# Dihydrodipicolinate reductase and an antibody Fv: interface notes

An arginine near the end of a helix is the most distinctive residue of this site: a positive charge with aromatic and aliphatic side chains around it, and more arginines close by. The target is dihydrodipicolinate reductase from Enterobacterales, an enzyme of bacterial lysine biosynthesis, and the chain shown may be only one domain of it. The binder is an antibody Fv, a VH paired with a VL. The structures and the binding effects described here are all calculated; none has been measured.

Target: MELAGKVKTANGYAHVSVEASFSRSVHGEQVEFLVTRSMNDHHLVVTHKLSGRMVCPIDFLATALEGAELAGRKALDSFLFGVGEKRFIDAVSRSTAS

Starting binder: VH: EVQLQQSGVELVRAGSSVKMSCKASGYTFTDYRMNWVKQRPGQGLEWIGYNYPGNGETTYNEKFKGKTTLTVDKSSNTAYMQLRSLTSEDSAVYFCARSEYDDGNNYFDYWGQGTTLTVSS VL: DIQMTQIPSSLSASLGDRVSISCRASQDILDFVNWYQQKPDGTIKLLIYFASELQSGVPSRFSGSGSGTDYSLTISNLEQEDIATYFCQQTAHLPFTFGGGTKLEIK

Modelled complex:
Amino acid sequence: MELAGKVKTANGYAHVSVEASFSRSVHGEQVEFLVTRSMNDHHLVVTHKLSGRMVCPIDFLATALEGAELAGRKALDSFLFGVGEKRFIDAVSRSTAS
Amino acid sequence: EVQLQQSGVELVRAGSSVKMSCKASGYTFTDYRMNWVKQRPGQGLEWIGYNYPGNGETTYNEKFKGKTTLTVDKSSNTAYMQLRSLTSEDSAVYFCARSEYDDGNNYFDYWGQGTTLTVSS
Amino acid sequence: DIQMTQIPSSLSASLGDRVSISCRASQDILDFVNWYQQKPDGTIKLLIYFASELQSGVPSRFSGSGSGTDYSLTISNLEQEDIATYFCQQTAHLPFTFGGGTKLEIK
């Protein structure tokens, strides 16, 4: 079942199709993620569920070959390796702590 | 004291190649990535890529893949950048700058003094 | 590639002034923003990393703020030595990209 959702953009929130959801341990915390598709250009991204913030893009070929959840998990793994799990938690915690 | 000492000014002809160096001291060379950055006169900065001497990883900005080769020599704590098929577009100051490998600390905390490359026809 | 739009491209201010330099990313970069100072002699040093963390040895009159797509560097109590060009940089996604720079002059 596909669920509609919203993601945060520079100009407010945009409507998206939720293609998958999953959780992952990040720096010792369980964090919820969505795989979201823009209704406008059908671009797929990993979205941080609690904040609605875009995290990283997902290759459309990977999605077609492996499905949305696995492609999203792999894209997220690569992103977190690049920026660091602690720094990621710090960034998203700032945005939700208001 | 961390220092990155770059090789001297290069004046080269179009169509040739050049290889410049960045010698590191004051830290464990294999624990950090070495980044390279291009700055044309009066312009902004462009990231070229990095080596990680610890495992041999090399990552390029796609824009520079056909132009550059990044290498390291662990025995001399020296990073190298080779530019090939030189044109006037390659005339610039080139910097090396280190960043940590792990934990996502991709900020460039120490920079070399820059190497000026001038490509003549 | 993530575009980093830096404004203003140049500014002129007086000793003791407070100035701010803006950097806007083309997408959310999750606070992975660094600020660098390039002195007139061409040397570059890190000022701020992870949006707001002050690098060791950098005067506290430098500060960084922002989140999401909008970030700024603030210099309070301007001093003569602050004559430089300032650059923002994102490191959330490859390739790493820089803003166009802000040339600061003290009048």
């Amino acid at each position: 079942m596909e669920l509609a959702g919203k993601v945060k953009t520079a100009n407010g929130y945009a409507h998206v199709s939720v293609e998958a959801s999953f959780s992952r341990s990040v720096h010792g915390e369980q964090v919820e993620f969505l795989v979201t598709r823009s209704m406008n250009d059908h671009h797929l991204v990993v979205t941080h569920k609690l904040s609605g913030r875009m995290v990283c893009p997902i290759d459309f070929l990977a999605t077609a070959l492996e499905g949305a959840e696995l492609a999203g998990r792999k894209a997220l793994d690569s992103f977190l390796f690049g920026v660091g799990e602690k720094r990621f938690i710090d960034a998203v915690s700032r945005s939700t702590a208001s | 004291e961390v220092q990155l000492q770059q090789s001297g000014v290069e004046l080269v002809r179009a169509g040739s190649s050049v290889k410049m160096s960045c010698k590191a001291s004051g830290y464990t060379f294999t624990d950090y990535r070495m980044n390279w950055v291009k700055q044309r006169p009066g312009q902004g900065l462009e990231w070229i890529g990095y080596n990680y001497p610890g495992n041999g990883e090399t990552t390029y900005n796609e824009k520079f893949k056909g132009k550059t080769t990044l290498t390291v020599d662990k025995s001399s704590n020296t990073a190298y950048m080779q530019l090939r098929s030189l044109t006037s577009e390659d005339s610039a100051v080139y910097f090396c700058a280190r960043s940590e490998y792990d934990d996502g600390n991709n900020y460039f905390d120490y920079w070399g003094q820059g190497t000026t490359l001038t490509v003549s026809s | 590639d993530i575009q980093m739009t830096q404004i203003p491209s140049s500014l002129s201010a007086s000793l003791g002034d407070r100035v701010s330099i803006s950097c806007r990313a083309s997408q959310d970069i999750l606070d992975f923003v660094n600020w660098y100072q390039q002195k007139p002699d061409g040397t570059i040093k890190l000022l701020i990393y992870f949006a707001s963390e002050l690098q060791s040895g950098v005067p506290s009159r430098f500060s960084g703020s922002g989140s999401g797509t909008d970030y700024s560097l603030t210099i309070s109590n301007l001093e003569q030595e602050d004559i430089a060009t300032y650059f923002c940089q994102q490191t959330a996604h490859l390739p790493f990209t820089f803003g166009g720079g802000t040339k600061l002059e003290i009048k």

Numbering runs sequentially along each chain, so it does not follow antibody schemes.

## The site and the starting binder

The arginine is the target's Arg94. In the starting model VL Asp31 and VL Glu53 both form salt bridges with it, and VL Phe50 packs against it. The target's Arg53 pairs with VL Asp28, and its Arg87 takes a hydrogen bond from or gives one to VH Asn105. Between the charges lies a greasy surface that includes the target's Phe79, Val83, Phe88 and Ala91. Each variant below is built on the current lead, which at first is this starting binder.

## CDR-H3 and CDR-L2 near Phe81 and Arg87

The first variant swaps VH Tyr101, in CDR-H3, for histidine. The Y101H variant is predicted to engage the target about as strongly as the current lead does, so the lead stays as it is. Tyr101 only grazes the target's Phe81, and His101 makes no lasting contact at all. Probably little changes because there was little contact to lose.

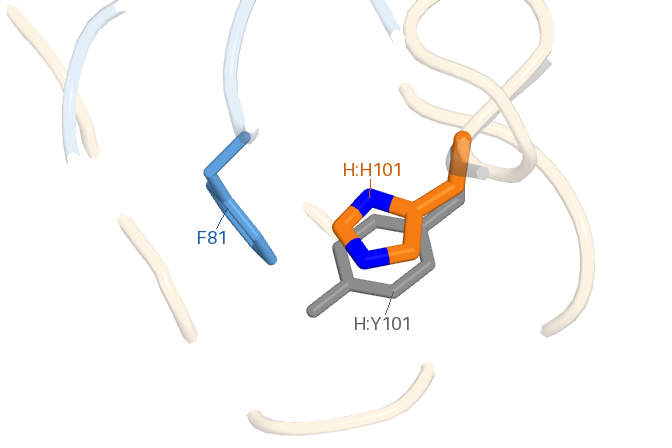
VH Y101H beside the target's Phe81, with the old side chain in gray, the new one in orange and the target's residues in blue. Each close-up shows one of several predicted models, with close polar atoms joined by dashes; the text goes by what most predictions agree on, which may be fewer bonds.

Next, VL Phe50 in CDR-L2 becomes threonine. Where F50T is made, this binder's predicted affinity slips, and the lead is unchanged. Phe50 lies against the target's Arg87, Asp90, Ala91 and Arg94, whereas Thr50 holds on to none of them. The whole binder also sits differently in the model. A likely reason is size: threonine is too small to replace the surface that the phenylalanine ring covers.

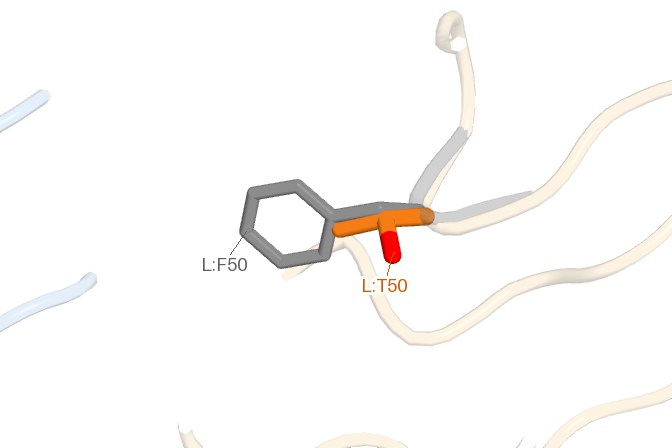
VL F50T, with the old binder laid onto the new pose; no target residue is close enough to be drawn.

Back in CDR-H3, VH Asn106 is swapped for leucine. What N106L produces, where the target is concerned, is far weaker predicted binding, and the lead stays. The Asn106 side chain hydrogen-bonds to the backbone of the target's Gly82. With Leu106 the model no longer settles on a reliable placement, so no new contacts can be read. Leucine cannot make a side-chain hydrogen bond, which plausibly accounts for the loss.

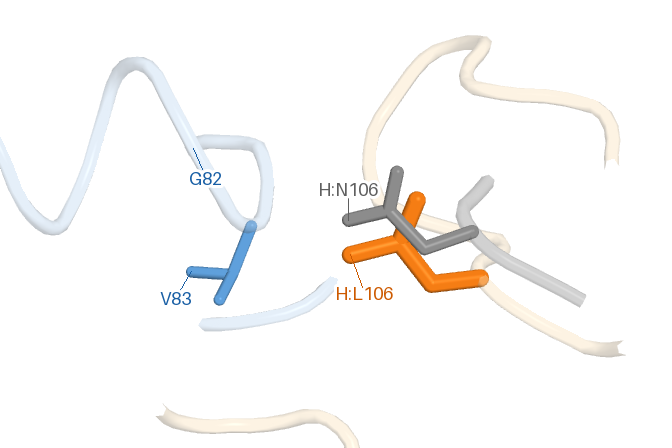
VH N106L, with the target's Gly82 and Val83.

## CDR-L1 and CDR-L2 beside Arg94

Two VL swaps come together here: Val33 in CDR-L1 to phenylalanine and Ser52 in CDR-L2 to arginine. In this binder, V33F + S52R boosts predicted binding, and the pair is carried forward as the current lead. Position 33 has no lasting contact with the target before or after. Ser52 just brushes the target's Arg94, while Arg52 packs along it despite the matching positive charges. The longer side chain may gain more from packing than it loses to repulsion, but the two swaps are not tested apart, so Phe33 may matter too.

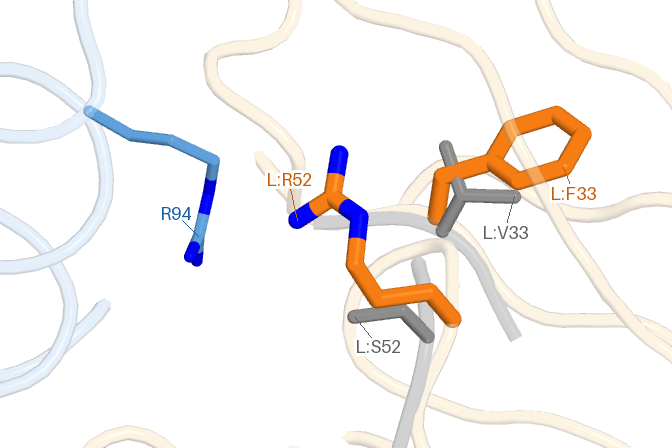
VL V33F + S52R, with the target's Arg94.

## CDR-H3 together with the light-chain loops

The next variant joins VH Asn105 to threonine, in CDR-H3, with VL Asp28 to histidine, in CDR-L1. When N105T + D28H is introduced, the modelled complex with the target is far weaker, and the lead is kept. In the lead, Asn105 hydrogen-bonds to the target's Arg87 and Asp28 forms a salt bridge with its Arg53. The variant gives no dependable placement for either new residue. Histidine lacks aspartate's negative charge, which may leave Arg53 unpaired, though the share of each swap is unknown.

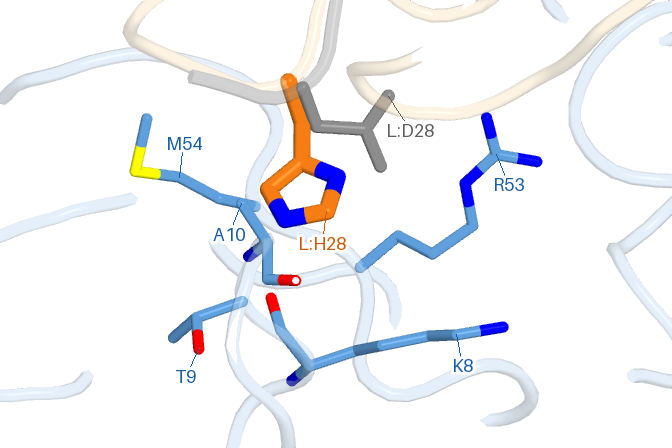
VL D28H laid onto the earlier design's pose, with the target's Lys8, Thr9, Ala10, Arg53 and Met54.

Position 105 changes again, this time VH Asn105 to serine, alongside VL Ala92 to leucine in CDR-L3. It is the N105S + A92L variant whose binding is assessed here, and that binding is predicted to be far weaker than the current lead's. The lead stands. Asn105 contributes its hydrogen bond to the target's Arg87, and Ala92 lightly touches the target's Phe79 and Val83. The variant's interface is again too uncertain to read. Serine is shorter than asparagine and leucine bulkier than alanine, so either a lost reach or a clash could be responsible.

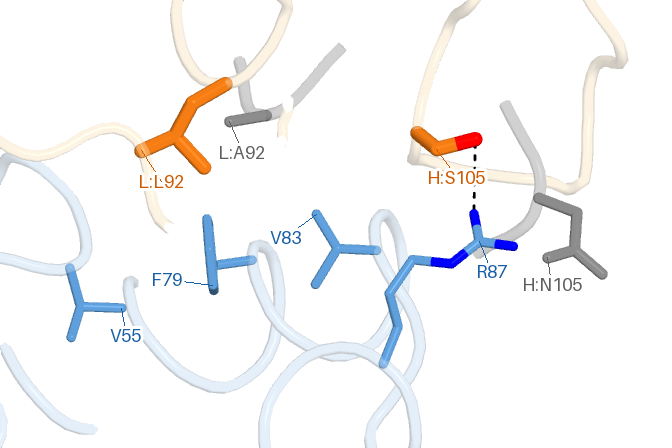
VH N105S + VL A92L, with the target's Val55, Phe79, Val83 and Arg87.

Two VL swaps follow: Asp28 to serine in CDR-L1 and Phe50 to leucine in CDR-L2. The D28S + F50L variant is predicted to engage the target far less strongly than the current lead does, and it is not adopted. Asp28 is the partner of the target's Arg53, and Phe50 now packs on the target's Arg87, Asp90 and Ala91. Neither replacement is placed with any certainty. Serine is neutral and leucine is not aromatic, so both positions lose a property that suits an arginine; this variant cannot say which loss weighs more.

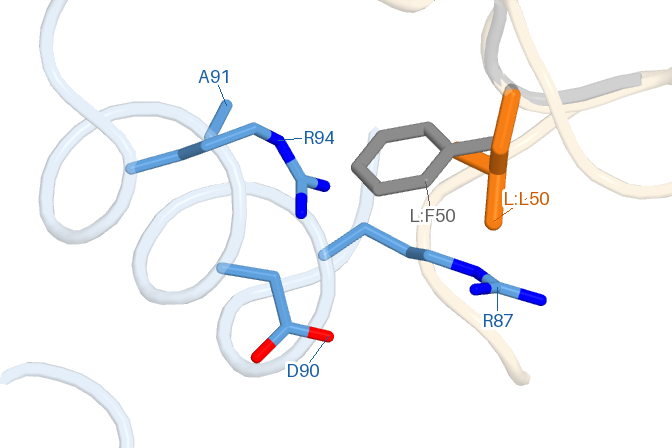
VL F50L laid onto the earlier design's pose, with the target's Arg87, Asp90, Ala91 and Arg94.

Two CDR-H3 residues change next, VH Asp103 to glutamine and VH Tyr107 to lysine. Where D103Q + Y107K is made, the binder's predicted affinity is roughly preserved, and the lead does not change. Asp103 skims the target's Val83, Gly84 and Arg87, and Gln103 skims the first two. Position 107 has no lasting contact with either residue. Both positions seem too loosely engaged for their chemistry to count for much.

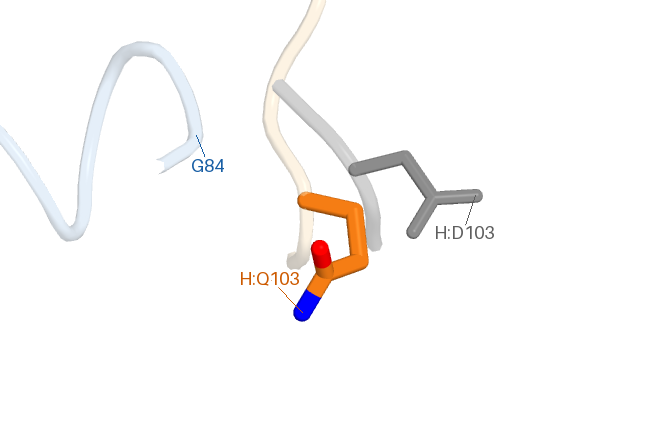
VH D103Q, with the target's Gly84.

## CDR-L1 against Met54 and Phe88

VL Leu30, in CDR-L1, is swapped for phenylalanine. What L30F produces, where the target is concerned, is tighter predicted binding, and the swap joins the current lead. Leu30 packs on the target's Phe79 and Phe88. Phe30 keeps Phe88 and spreads over the target's Arg53, Met54, Val55 and Val92. Nearby, VL Phe32 gains packing on Phe88 and VL Glu53 pairs with Arg94, while VL Gln27 lets go of Met54. A larger aromatic side chain probably covers this greasy patch better.

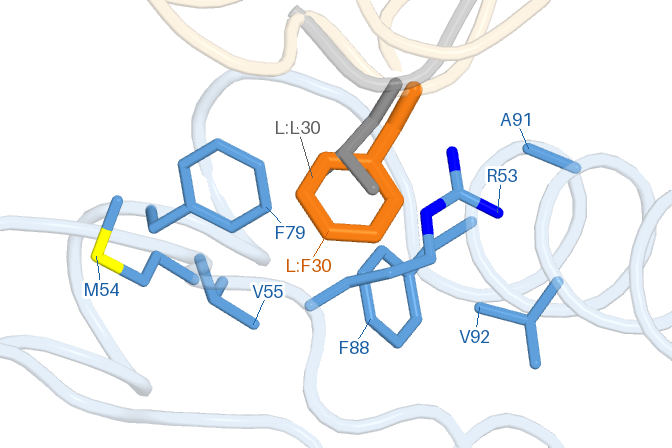
VL L30F, with the target's Arg53, Met54, Val55, Phe79, Phe88, Ala91 and Val92.

The same loop then takes two swaps, VL Asp28 to glutamate and VL Phe30 to histidine. In this binder, D28E + F30H sharply reduces predicted binding, and the lead is retained. Asp28 holds the salt bridge with the target's Arg53, next to the broad packing of Phe30. The model offers no trustworthy placement for the new pair. Histidine is smaller and more polar than phenylalanine, a poor match for a greasy surface; glutamate keeps the charge but is longer, and its effect cannot be separated.

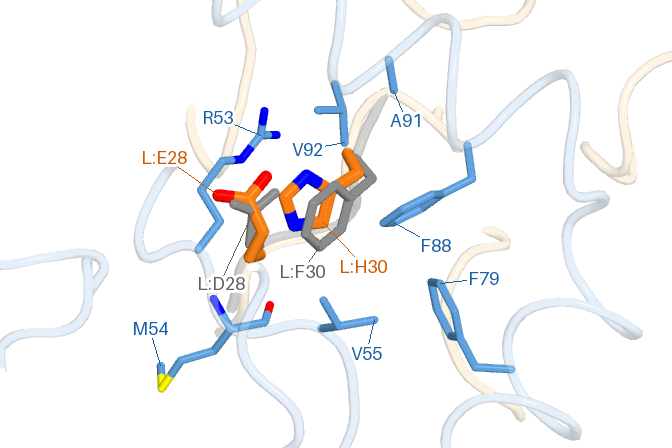
VL D28E + F30H laid onto the earlier design's pose, with the target's Arg53, Met54, Val55, Phe79, Phe88, Ala91 and Val92.

VH Asn106 to leucine returns, now with VL Phe32 to tryptophan in CDR-L1. When N106L + F32W is introduced, the modelled complex with the target is far weaker, so the lead remains. Asn106 still bonds to the backbone of the target's Gly82, and Phe32 packs on the target's Val83, Arg87 and Phe88. No firm interface emerges from the variant. The result agrees with N106L alone, where the hydrogen bond is also given up; what tryptophan does at position 32 stays open.

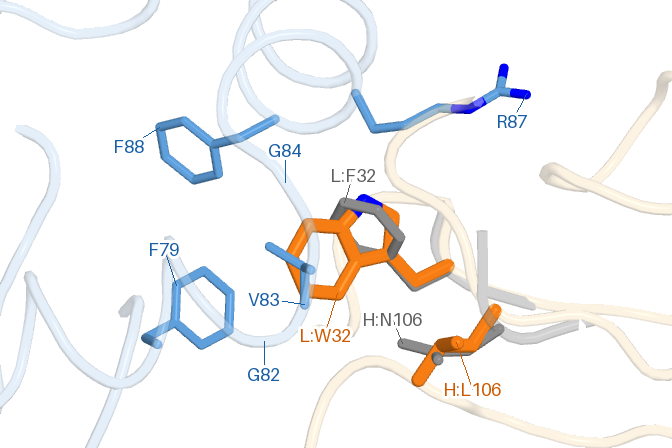
VH N106L + VL F32W laid onto the earlier design's pose, with the target's Phe79, Gly82, Val83, Gly84, Arg87 and Phe88.

VL Asp28 to histidine also returns, paired with VL Ala92 to isoleucine in CDR-L3. It is the D28H + A92I variant whose binding is assessed here, and that binding is predicted to be far weaker than the current lead's. The lead is kept. Asp28 has its salt bridge with the target's Arg53 to lose, and Ala92 its light touch on Phe79 and Val83. The new contacts cannot be resolved. Loss of the negative charge is a plausible cause, with added bulk at position 92 as another.

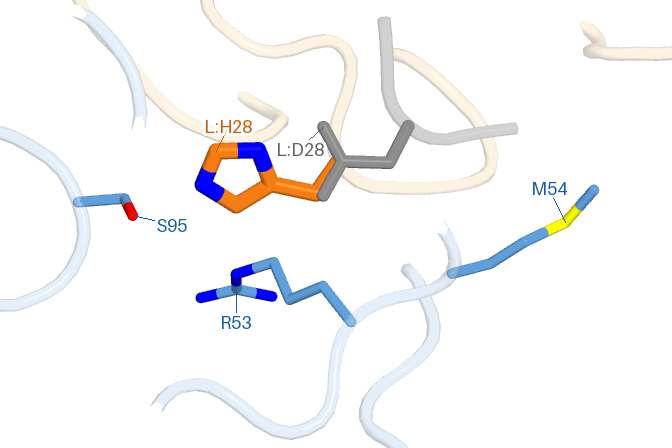
VL D28H, with the target's Arg53, Met54 and Ser95.

## CDR-H3 at Gly84, and the light chain around Arg87

VH Asp103, in CDR-H3, is swapped for glutamate. The D103E variant is predicted to engage the target about as strongly as the current lead does, and aspartate stays. Asp103 only skims the target, whereas Glu103 packs on the target's Gly84 and its side chain hydrogen-bonds to the backbone of Glu85. The backbone of VH Gly104 also gains hydrogen bonds, to the backbone of Val83 and to Arg87. These extra contacts bring no predicted gain, and the contacts themselves do not explain why.

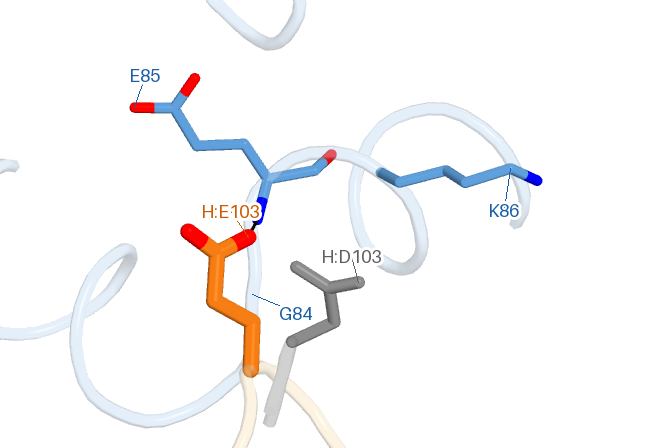
VH D103E, with the target's Gly84, Glu85 and Lys86.

Two VL swaps come next, Phe32 to serine in CDR-L1 and Phe96 to tryptophan in CDR-L3. Where F32S + F96W is made, this binder's predicted affinity climbs, and the pair enters the current lead. Phe32 packs on the target's Val83, Arg87 and Phe88, while Ser32 merely brushes Val83. Position 96 has no lasting target contact either way. Elsewhere, VL Phe30 gains the target's Phe79 and Ala91, VH Tyr101 packs on Phe81, and VL Phe50 keeps only Arg87. The smaller serine may leave Phe30 more room, but the effect of Trp96 is not isolated.

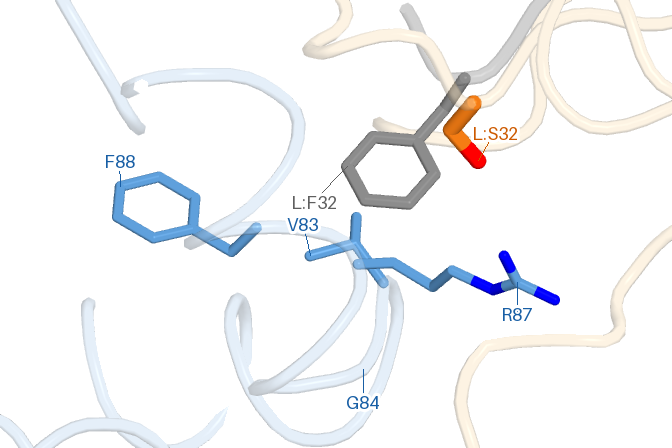
VL F32S, with the target's Val83, Gly84, Arg87 and Phe88.

VL Phe50, in CDR-L2, is now swapped for leucine on its own. What F50L produces, where the target is concerned, is weaker predicted binding, and phenylalanine stays. Both residues pack on the target's Arg87, so the list of contacts does not explain the drop. An aromatic ring can interact favorably with a positive charge in a way leucine cannot, which may be the difference.

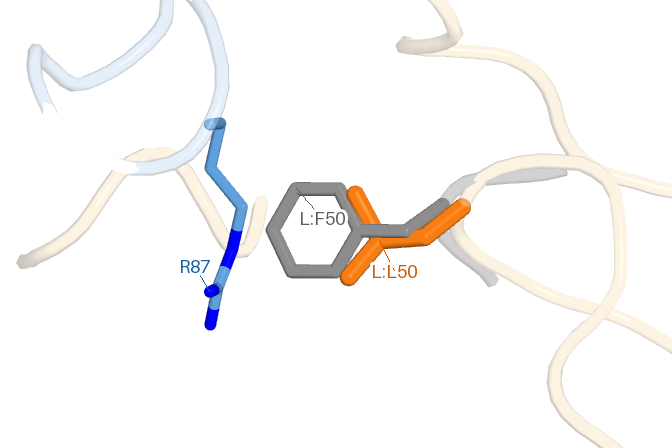
VL F50L, with the target's Arg87.

The best design overall is therefore the lead that carries VL V33F + S52R + L30F + F32S + F96W, with VH unchanged. Its binding is predicted to be far stronger than the starting binder's.

Final binder: VH: EVQLQQSGVELVRAGSSVKMSCKASGYTFTDYRMNWVKQRPGQGLEWIGYNYPGNGETTYNEKFKGKTTLTVDKSSNTAYMQLRSLTSEDSAVYFCARSEYDDGNNYFDYWGQGTTLTVSS VL: DIQMTQIPSSLSASLGDRVSISCRASQDIFDSFNWYQQKPDGTIKLLIYFARELQSGVPSRFSGSGSGTDYSLTISNLEQEDIATYFCQQTAHLPWTFGGGTKLEIK

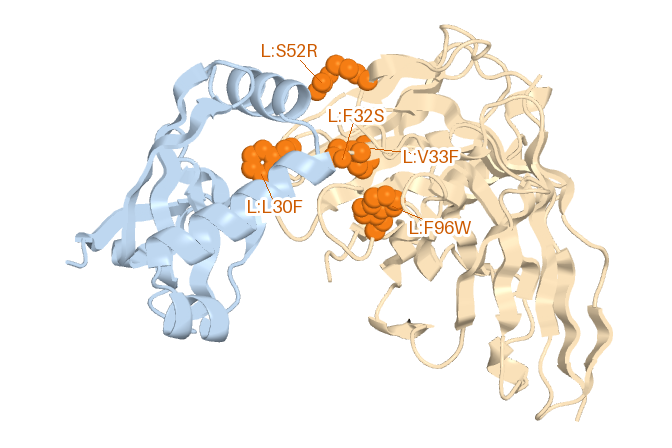
The whole final complex, with the target in pale blue, the binder in pale orange and the side chains that differ from the start as orange spheres.

## What this target wants from a binder

The predictions favor a light chain that answers the target's arginines and covers the greasy surface between them. At VL 28 they favor aspartate, facing Arg53: histidine, serine and glutamate all come out far worse, though always beside another swap. VL Asp31 pairs with Arg94 in the final model and is never varied.

At VL 30 a large aromatic side chain is favored, spread from Met54 to Val92. VL 50 also favors an aromatic residue against Arg87, since threonine and leucine each do worse alone. An arginine at VL 52 and a serine at VL 32 belong to improved pairs, so their own value is likely but unproven.

In VH, position 106 needs a side chain that can hydrogen-bond to the backbone of Gly82, and leucine is to be avoided. Asparagine at 105 is the cautious choice, although both alternatives were tested with partners and its bond to Arg87 is not among the final model's contacts. VH 103 looks tolerant. Larger residues at VL 92 are best avoided until tested alone.